# Designing a minibinder against a YopX domain protein

The target is a YopX protein domain-containing protein from Bacillota.

Target sequence: MFRFIINATGKFHSGSLIYYKEEDSFDFVPSRNADISLLVGYIHIGIDSETMTAQQVWGLYPCEGWVEKTLDIPSFIEGELIVEGDIQPGMTYRLDGSEKWTAKFNSQTGWVCIGESEIIKSDTIIKFAENTIAVINDSKLKSLWLKPELE

Starting minibinder: MRERRRFEGFDFEFLENGLVRVTKGDDSVVFEIDEDGYVRPPPNDPVDNQRFARQAFRVFRRLLKRLR

Modelled complex:
Amino acid sequence: MFRFIINATGKFHSGSLIYYKEEDSFDFVPSRNADISLLVGYIHIGIDSETMTAQQVWGLYPCEGWVEKTLDIPSFIEGELIVEGDIQPGMTYRLDGSEKWTAKFNSQTGWVCIGESEIIKSDTIIKFAENTIAVINDSKLKSLWLKPELE
Amino acid sequence: MRERRRFEGFDFEFLENGLVRVTKGDDSVVFEIDEDGYVRPPPNDPVDNQRFARQAFRVFRRLLKRLR
Repeated sequence: MFRFIINATGKFHSGSLIYYKEEDSFDFVPSRNADISLLVGYIHIGIDSETMTAQQVWGLYPCEGWVEKTLDIPSFIEGELIVEGDIQPGMTYRLDGSEKWTAKFNSQTGWVCIGESEIIKSDTIIKFAENTIAVINDSKLKSLWLKPELE
Repeated sequence: MRERRRFEGFDFEFLENGLVRVTKGDDSVVFEIDEDGYVRPPPNDPVDNQRFARQAFRVFRRLLKRLR
């Protein structure tokens, strides 16, 4: 069981979040060191085992299943997303049930929401990397909001 | 016994049980193709191999699309 903890530092990892349509995948450039992967479906959240903080997302997510929806991005804080659990360096872990998550895409703004798009008052919303937002409730990940540069 | 292929400067060795070893220079990573044909992330990636694994994954995705 993974727990997600937020440290509101006011800082996030700079870079470019890119979606490569030919590869059906996200990538983040330049990537930061990460030696743990937490899978949200087939998307990796790269985690640095020395700090246990999320660095960037990358990985497979075919866009053919994205459902067009008028979405407003939530208000967010900037900071570190810390992952707790029985986690070892060099390992890949799966977030249970996340393979069934679906994506909603606002083509006018470029934002994709993977997972639950409804935001409630008890949610904490954190930007931990460029164009990369996580929604956390009760230390559980509810959704990822991504605004990739399309390639 | 083992099928090998070079693509975009990476060496691919197709192993048993759906495993594929991808190598370039001194770097190596193993991917698994699951039952639905999707590529799984590499098991047990060291810190330095995460960057290589991401590059290798992208090239592997392109190779798989070419082979269809």

All structures here are predicted, and every effect on binding is computed from their interfaces rather than measured.

## Trial 1: R62Q

Arg62, on the binder's helix, lies against the target's Glu22 and Glu23 and forms a salt bridge with Glu23. With glutamine there, computed binding goes down. The model cannot place the binder reliably, perhaps because this acidic patch needs a positive partner.

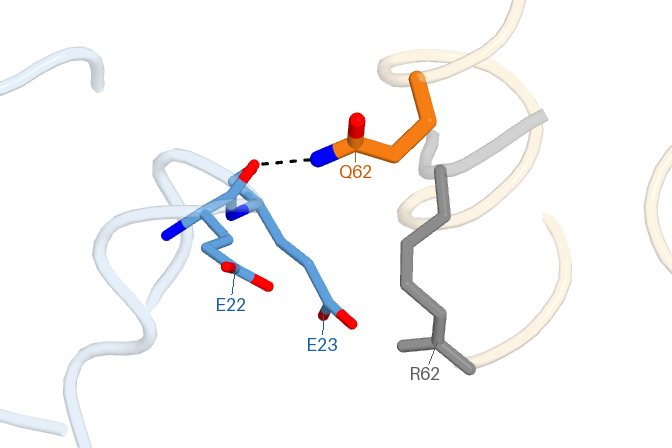
R62Q near the target's Glu22 and Glu23, with the old side chain gray, the new one orange and target residues blue. Throughout, dashed lines are the polar contacts of just the one model drawn; the text follows the consensus of the predictions, so the two can differ.

## Trial 2: P41H/R54G

The binder's loop residue Pro41 touches the target's Leu39, His44 and Thr92. Helical Arg54 pairs with target Asp27, hydrogen-bonds to Ser31 and the Phe28 backbone, and rests on Trp58. Computed binding falls, and no dependable complex emerges. Glycine removes that side chain and may loosen the helix, though histidine could also contribute.

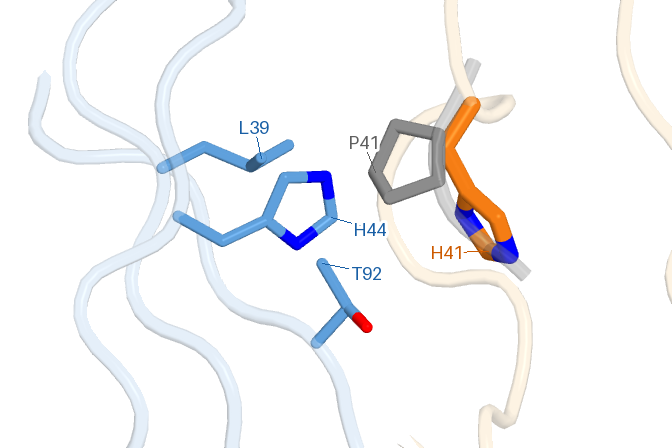
P41H beside the target's Leu39, His44 and Thr92.

## Trial 3: P41I/Q50F

Pro41 is replaced along with helical Gln50, which touches the target's Ala34 and Asp35 and hydrogen-bonds to Ser37. Computed binding rises sharply, making this the parent.

Phe50 spreads across target Asp35, Ile36, Ser37 and Gly90. Ile41 keeps the His44 and Thr92 contacts and adds a backbone hydrogen bond to target Arg94. Greater nonpolar burial probably helps, but the changes cannot be credited separately.

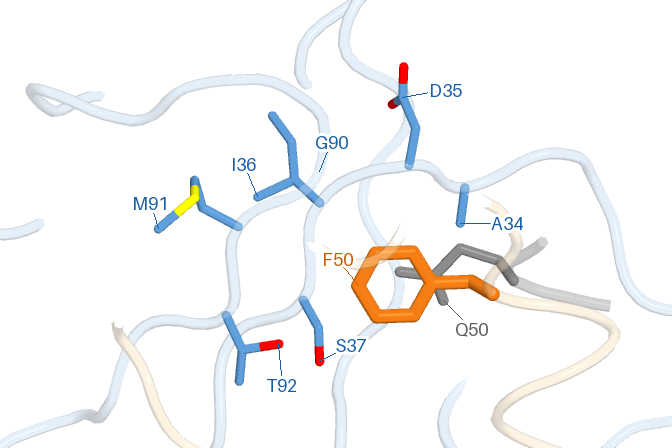
Q50F among the target's Ala34 to Ser37 and Gly90 to Thr92.

## Trial 4: Y38M/I41Q/R54K

Tyr38, on a binder strand, covers the target's Tyr42, Leu60 and Pro62, while Ile41 meets His44 and Thr92 and Arg54 pairs with Asp27. The combination lowers computed binding.

Met38 keeps the same partners, Gln41 adds hydrogen bonding to target His44, and Lys54 retains the salt bridge. Binder Arg58 loses its own bridge to Asp27, but the contacts reveal no clear culprit.

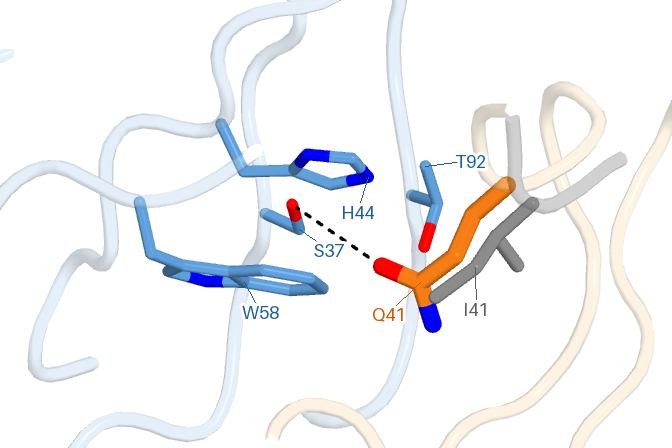
I41Q with the target's Ser37, His44, Trp58 and Thr92.

## Trial 5: R51K/R54Q

On the binder's helix, Arg51 only grazes the target's Ser31, while Arg54 bonds to Asp27, Phe28 and Ser31. Computed binding declines.

Lys51 gains a hydrogen bond to target Asn33. Gln54 keeps Ser31 and Trp58 but loses Asp27 and Phe28, which may outweigh that gain.

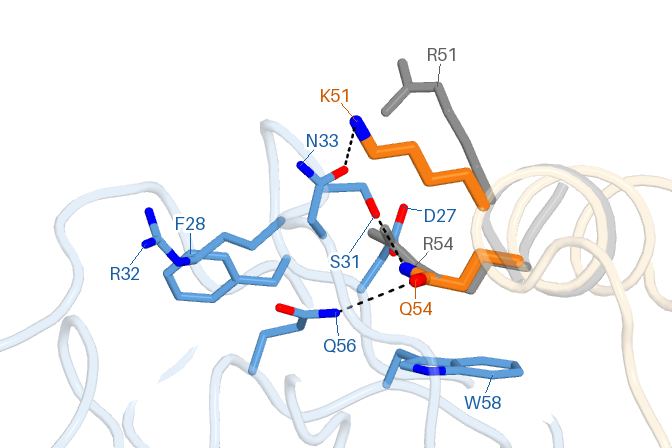
R51K/R54Q near the target's Asp27, Ser31, Asn33 and Trp58.

## Trial 6: R61V

The binder's helical Arg61 forms a salt bridge with target Asp24, hydrogen-bonds to the Glu23 backbone and touches Leu60. Valine sends computed binding down. It reaches only Glu23, so the lost polar bonds and Leu60 contact are the likely cost in this parent.

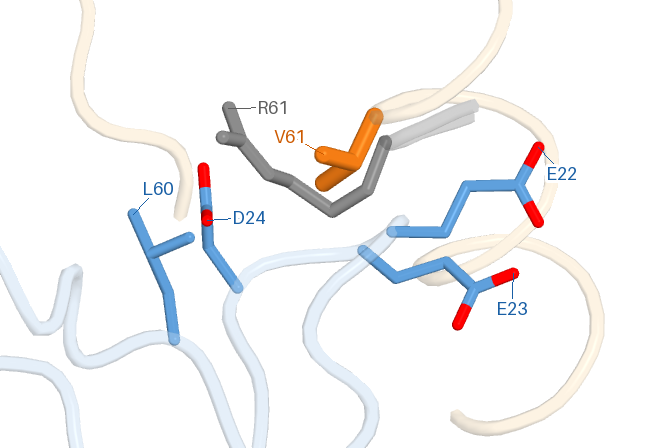
R61V beside the target's Glu22, Glu23, Asp24 and Leu60.

## Trial 7: R54F/F57Y

Arg54 holds its polar network around target Asp27, and one helical turn along, Phe57 sits against the target's Ser25, Trp58, Gly59 and Leu60. Computed binding drops steeply.

Phe54 touches Ser25, Asp27 and Trp58 but cannot hydrogen-bond through its side chain. Tyr57 retains only Leu60, possibly because its hydroxyl fits poorly or the neighboring ring crowds it.

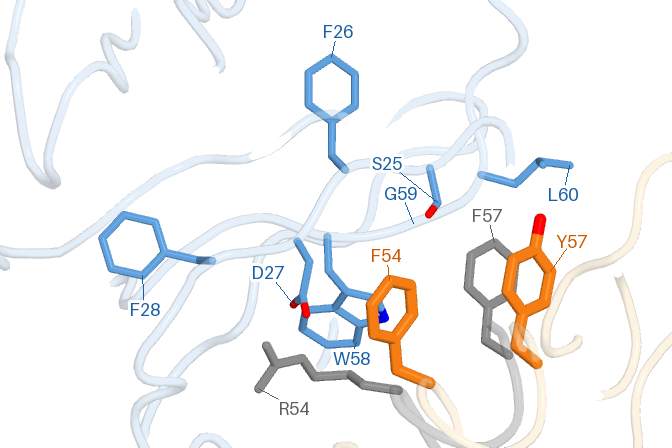
R54F/F57Y against the target's Ser25 to Phe28 and Trp58 to Leu60.

## Trial 8: P42A/R62S

Pro42 in the binder's loop just brushes target Arg94, and Arg62 pairs with target Glu23. The result is a decrease in computed binding.

Ala42 remains marginal, and Ser62 has no lasting contact. As with glutamine, losing the positive charge at position 62 is a plausible cause, although the loop's contacts also shift.

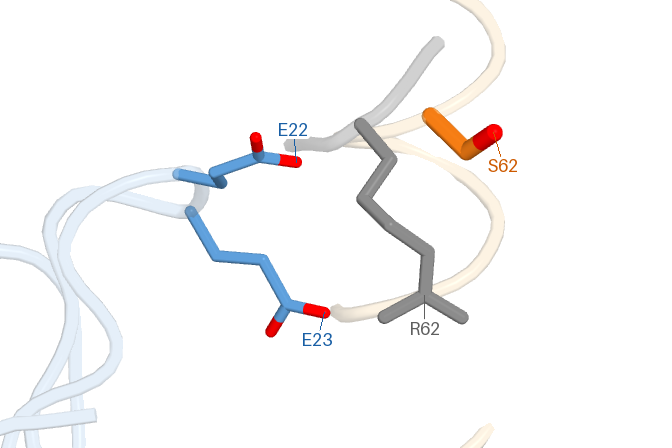
R62S opposite the target's Glu22 and Glu23.

## Trial 9: G37L/R51K/R54Q

The helix changes from trial 5, near the target's Ser31 and Asp27, return with a change at Gly37, a binder strand residue without steady target contact. Computed binding goes up, and this design becomes the parent.

Lys51 again bonds to target Asn33, while Gln54 now hydrogen-bonds to Asp27, Ser31 and Gln56. Leu37 is the only difference from trial 5, yet it makes no steady contact either. It may act indirectly, by stiffening the strand or adjusting the binder's fold.

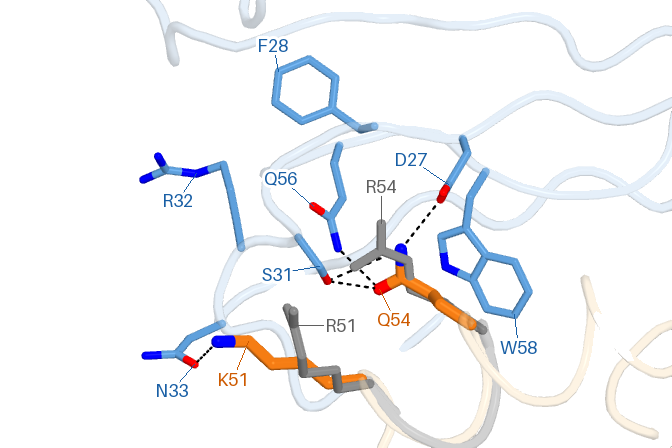
R51K/R54Q with the target's Asp27, Ser31, Asn33, Gln56 and Trp58.

## Trial 10: K51N/F57Y/R61K

Along the binder's helix, Lys51 bonds to target Asn33, Phe57 covers Trp58 to Leu60, and Arg61 pairs with Asp24. Computed binding plunges. The binder's placement is too uncertain to interpret contacts. Tyr57, shared with trial 7, is a suspect but is not isolated.

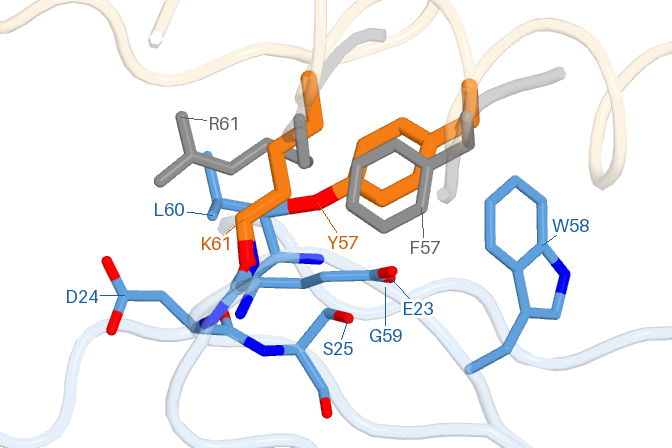
F57Y/R61K near the target's Glu23 to Ser25 and Trp58 to Leu60.

## Trial 11: N44G

The binder's loop residue Asn44 makes a backbone-to-backbone hydrogen bond with target Thr92. Glycine raises computed binding and is carried forward. The same bond persists, so the contacts do not explain the gain; glycine may let the loop bend with less strain.

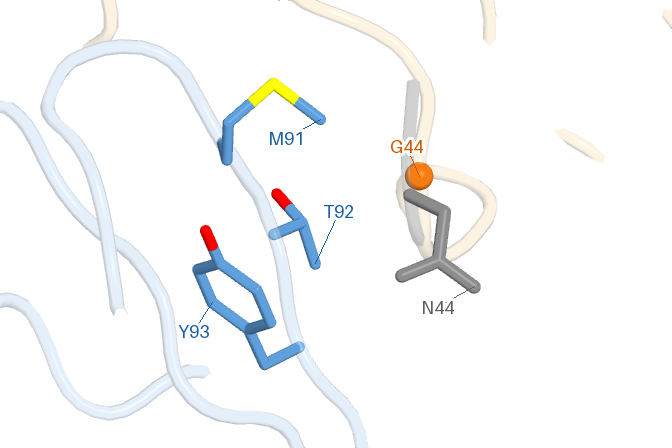
N44G alongside the target's Met91, Thr92 and Tyr93.

## Trial 12: Y38E

The binder's Tyr38 lies on the target's Tyr42, Leu60 and Pro62. With glutamate, computed binding goes down heavily. Glu38 still reaches Tyr42 and Leu60 but loses Pro62. A charged group is probably a poor substitute for a ring on this largely nonpolar patch.

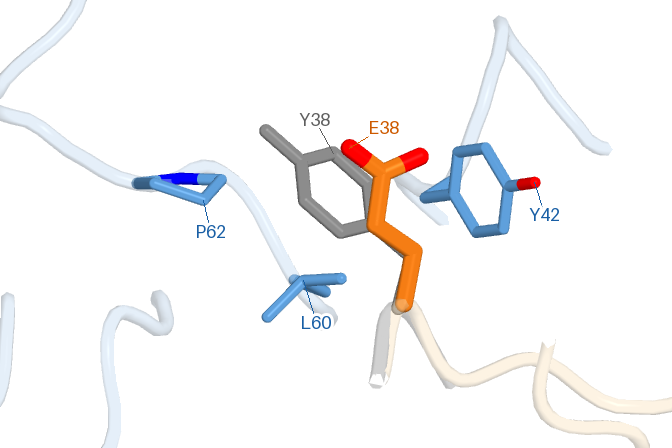
Y38E against the target's Tyr42, Leu60 and Pro62.

## Trial 13: F10Y/Y38E/R61V

Phe10, on a binder strand, has no regular target contact. It changes together with Tyr38, over target Tyr42, and Arg61, paired with target Asp24. There is a large fall in computed binding.

Tyr10 stays off the interface, and Val61 touches only target Glu23. Glu38 keeps all of tyrosine's partners, including Pro62, suggesting that its chemistry matters more than its reach.

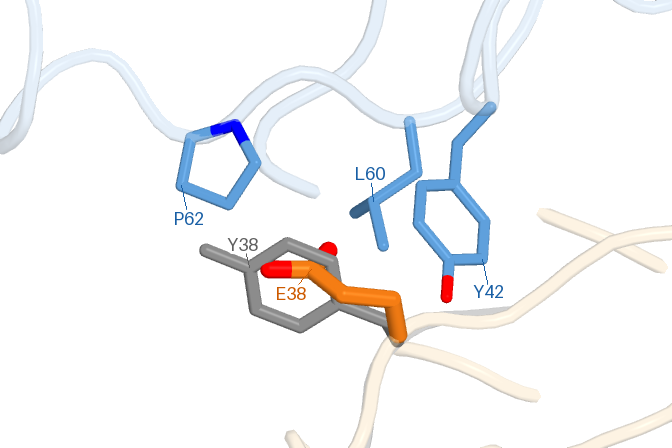
Y38E with the target's Tyr42, Leu60 and Pro62.

## Trial 14: F50L/A53L/F57Y

On the binder's helix, Phe50 covers the target's Ala34 to Ser37 and Gly90, Ala53 skims Trp58, and Phe57 covers Trp58 to Leu60. Computed binding sinks far below the parent's, with no trustworthy docking. Losing the ring at 50, adding bulk at 53 or adding the hydroxyl at 57 could each disturb the fit.

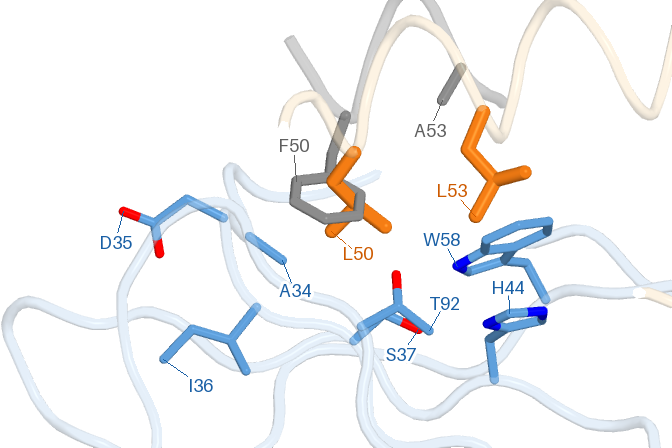
F50L/A53L near the target's Ala34 to Ser37, His44, Trp58 and Thr92.

## Trial 15: P43E/D45K/R61V

In the binder's loop, Pro43 touches the target's Leu39 and Arg94, and Asp45 lightly meets Gly90 to Thr92. Arg61 pairs with target Asp24. Computed binding climbs, giving a new parent.

Glu43 lies against target Tyr93 and engages Arg94 through both a salt bridge and a hydrogen bond to its backbone. Lys45 remains peripheral, and Val61 touches only Glu23. Since R61V alone lowered computed binding earlier, the loop changes probably supply the gain, with the new charge pair the most plausible source.

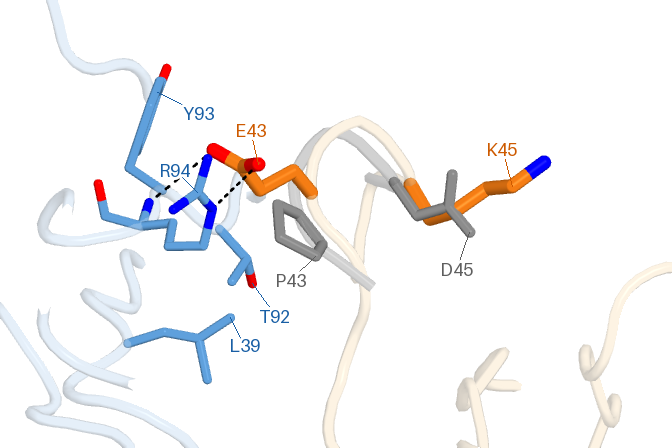
P43E/D45K beside the target's Leu39, Thr92, Tyr93 and Arg94.

## Trial 16: Y38E

In this parent, binder Tyr38 still rests on the target's Tyr42, Leu60 and Pro62. Glutamate again cuts computed binding sharply. Pro62 is lost, and the remodeled loop apparently cannot offset a charge on this nonpolar patch.

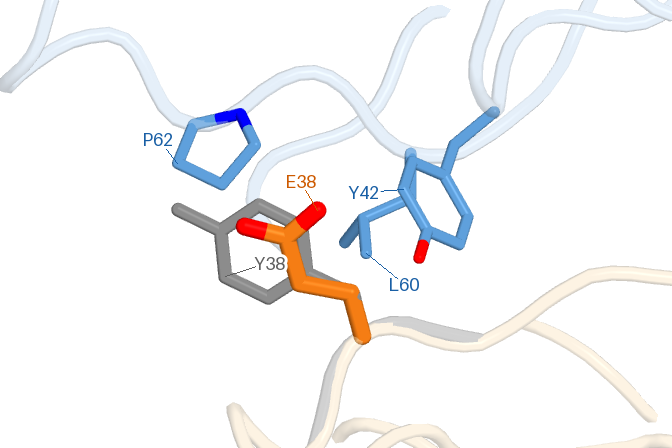
Y38E near the target's Tyr42, Leu60 and Pro62.

## Trial 17: V47I

Val47 in the binder's loop shares a backbone-to-backbone hydrogen bond with target Gly90. Isoleucine brings computed binding down markedly.

That bond survives, and binder Gly44 and Lys45 gain backbone bonds to target Thr92. However, binder Glu43 loses its bond to the Arg94 backbone, Pro46 leaves Met91, and Phe50 leaves Gly90. The extra carbon may push the loop into a less favorable position.

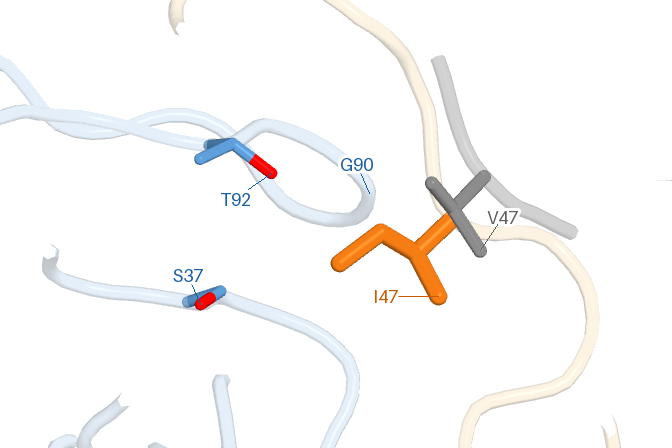
V47I with the target's Ser37, Gly90 and Thr92.

## What this target wants from a binder

The best design comes from trial 15 and carries G37L/P41I/P43E/N44G/D45K/Q50F/R51K/R54Q/R61V. Its computed binding is far above the start's, and its interface is predicted with confidence.

Final minibinder: MRERRRFEGFDFEFLENGLVRVTKGDDSVVFEIDEDLYVRIPEGKPVDNFKFAQQAFRVFVRLLKRLR

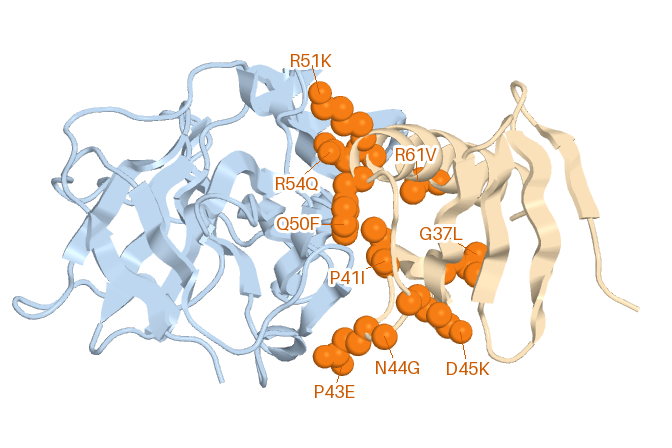
The final complex, with the target pale blue, the binder pale orange and side chains that differ from the start as orange spheres.

The predictions favor aromatic binder residues at three sites: Tyr38 over the target's Tyr42, Leu60 and Pro62, Phe50 over Ala34 to Ser37, and Phe57 over Trp58 to Leu60. Nonpolar Ile41 fits beside target His44 and Trp58.

They also favor complementary charges. Binder Arg58, Arg62 and Lys65 face the acidic Glu22 to Asp24 stretch, though only position 62 is tested. Binder Glu43 pairs with target Arg94, and Arg40 with Glu99. Position 54 appears to want a hydrogen-bonding side chain near target Asp27 and Ser31, with glutamine favored only alongside Leu37 and Lys51. In the loop, glycine is preferred to asparagine at 44, and valine to isoleucine at 47.

The predictions argue against glutamate at 38 and against removing the charge at 62. Every design with tyrosine at 57 has much lower computed binding, although that change is never tried alone. Val61 is tolerated in the best design, but nothing shows it to be an improvement on arginine.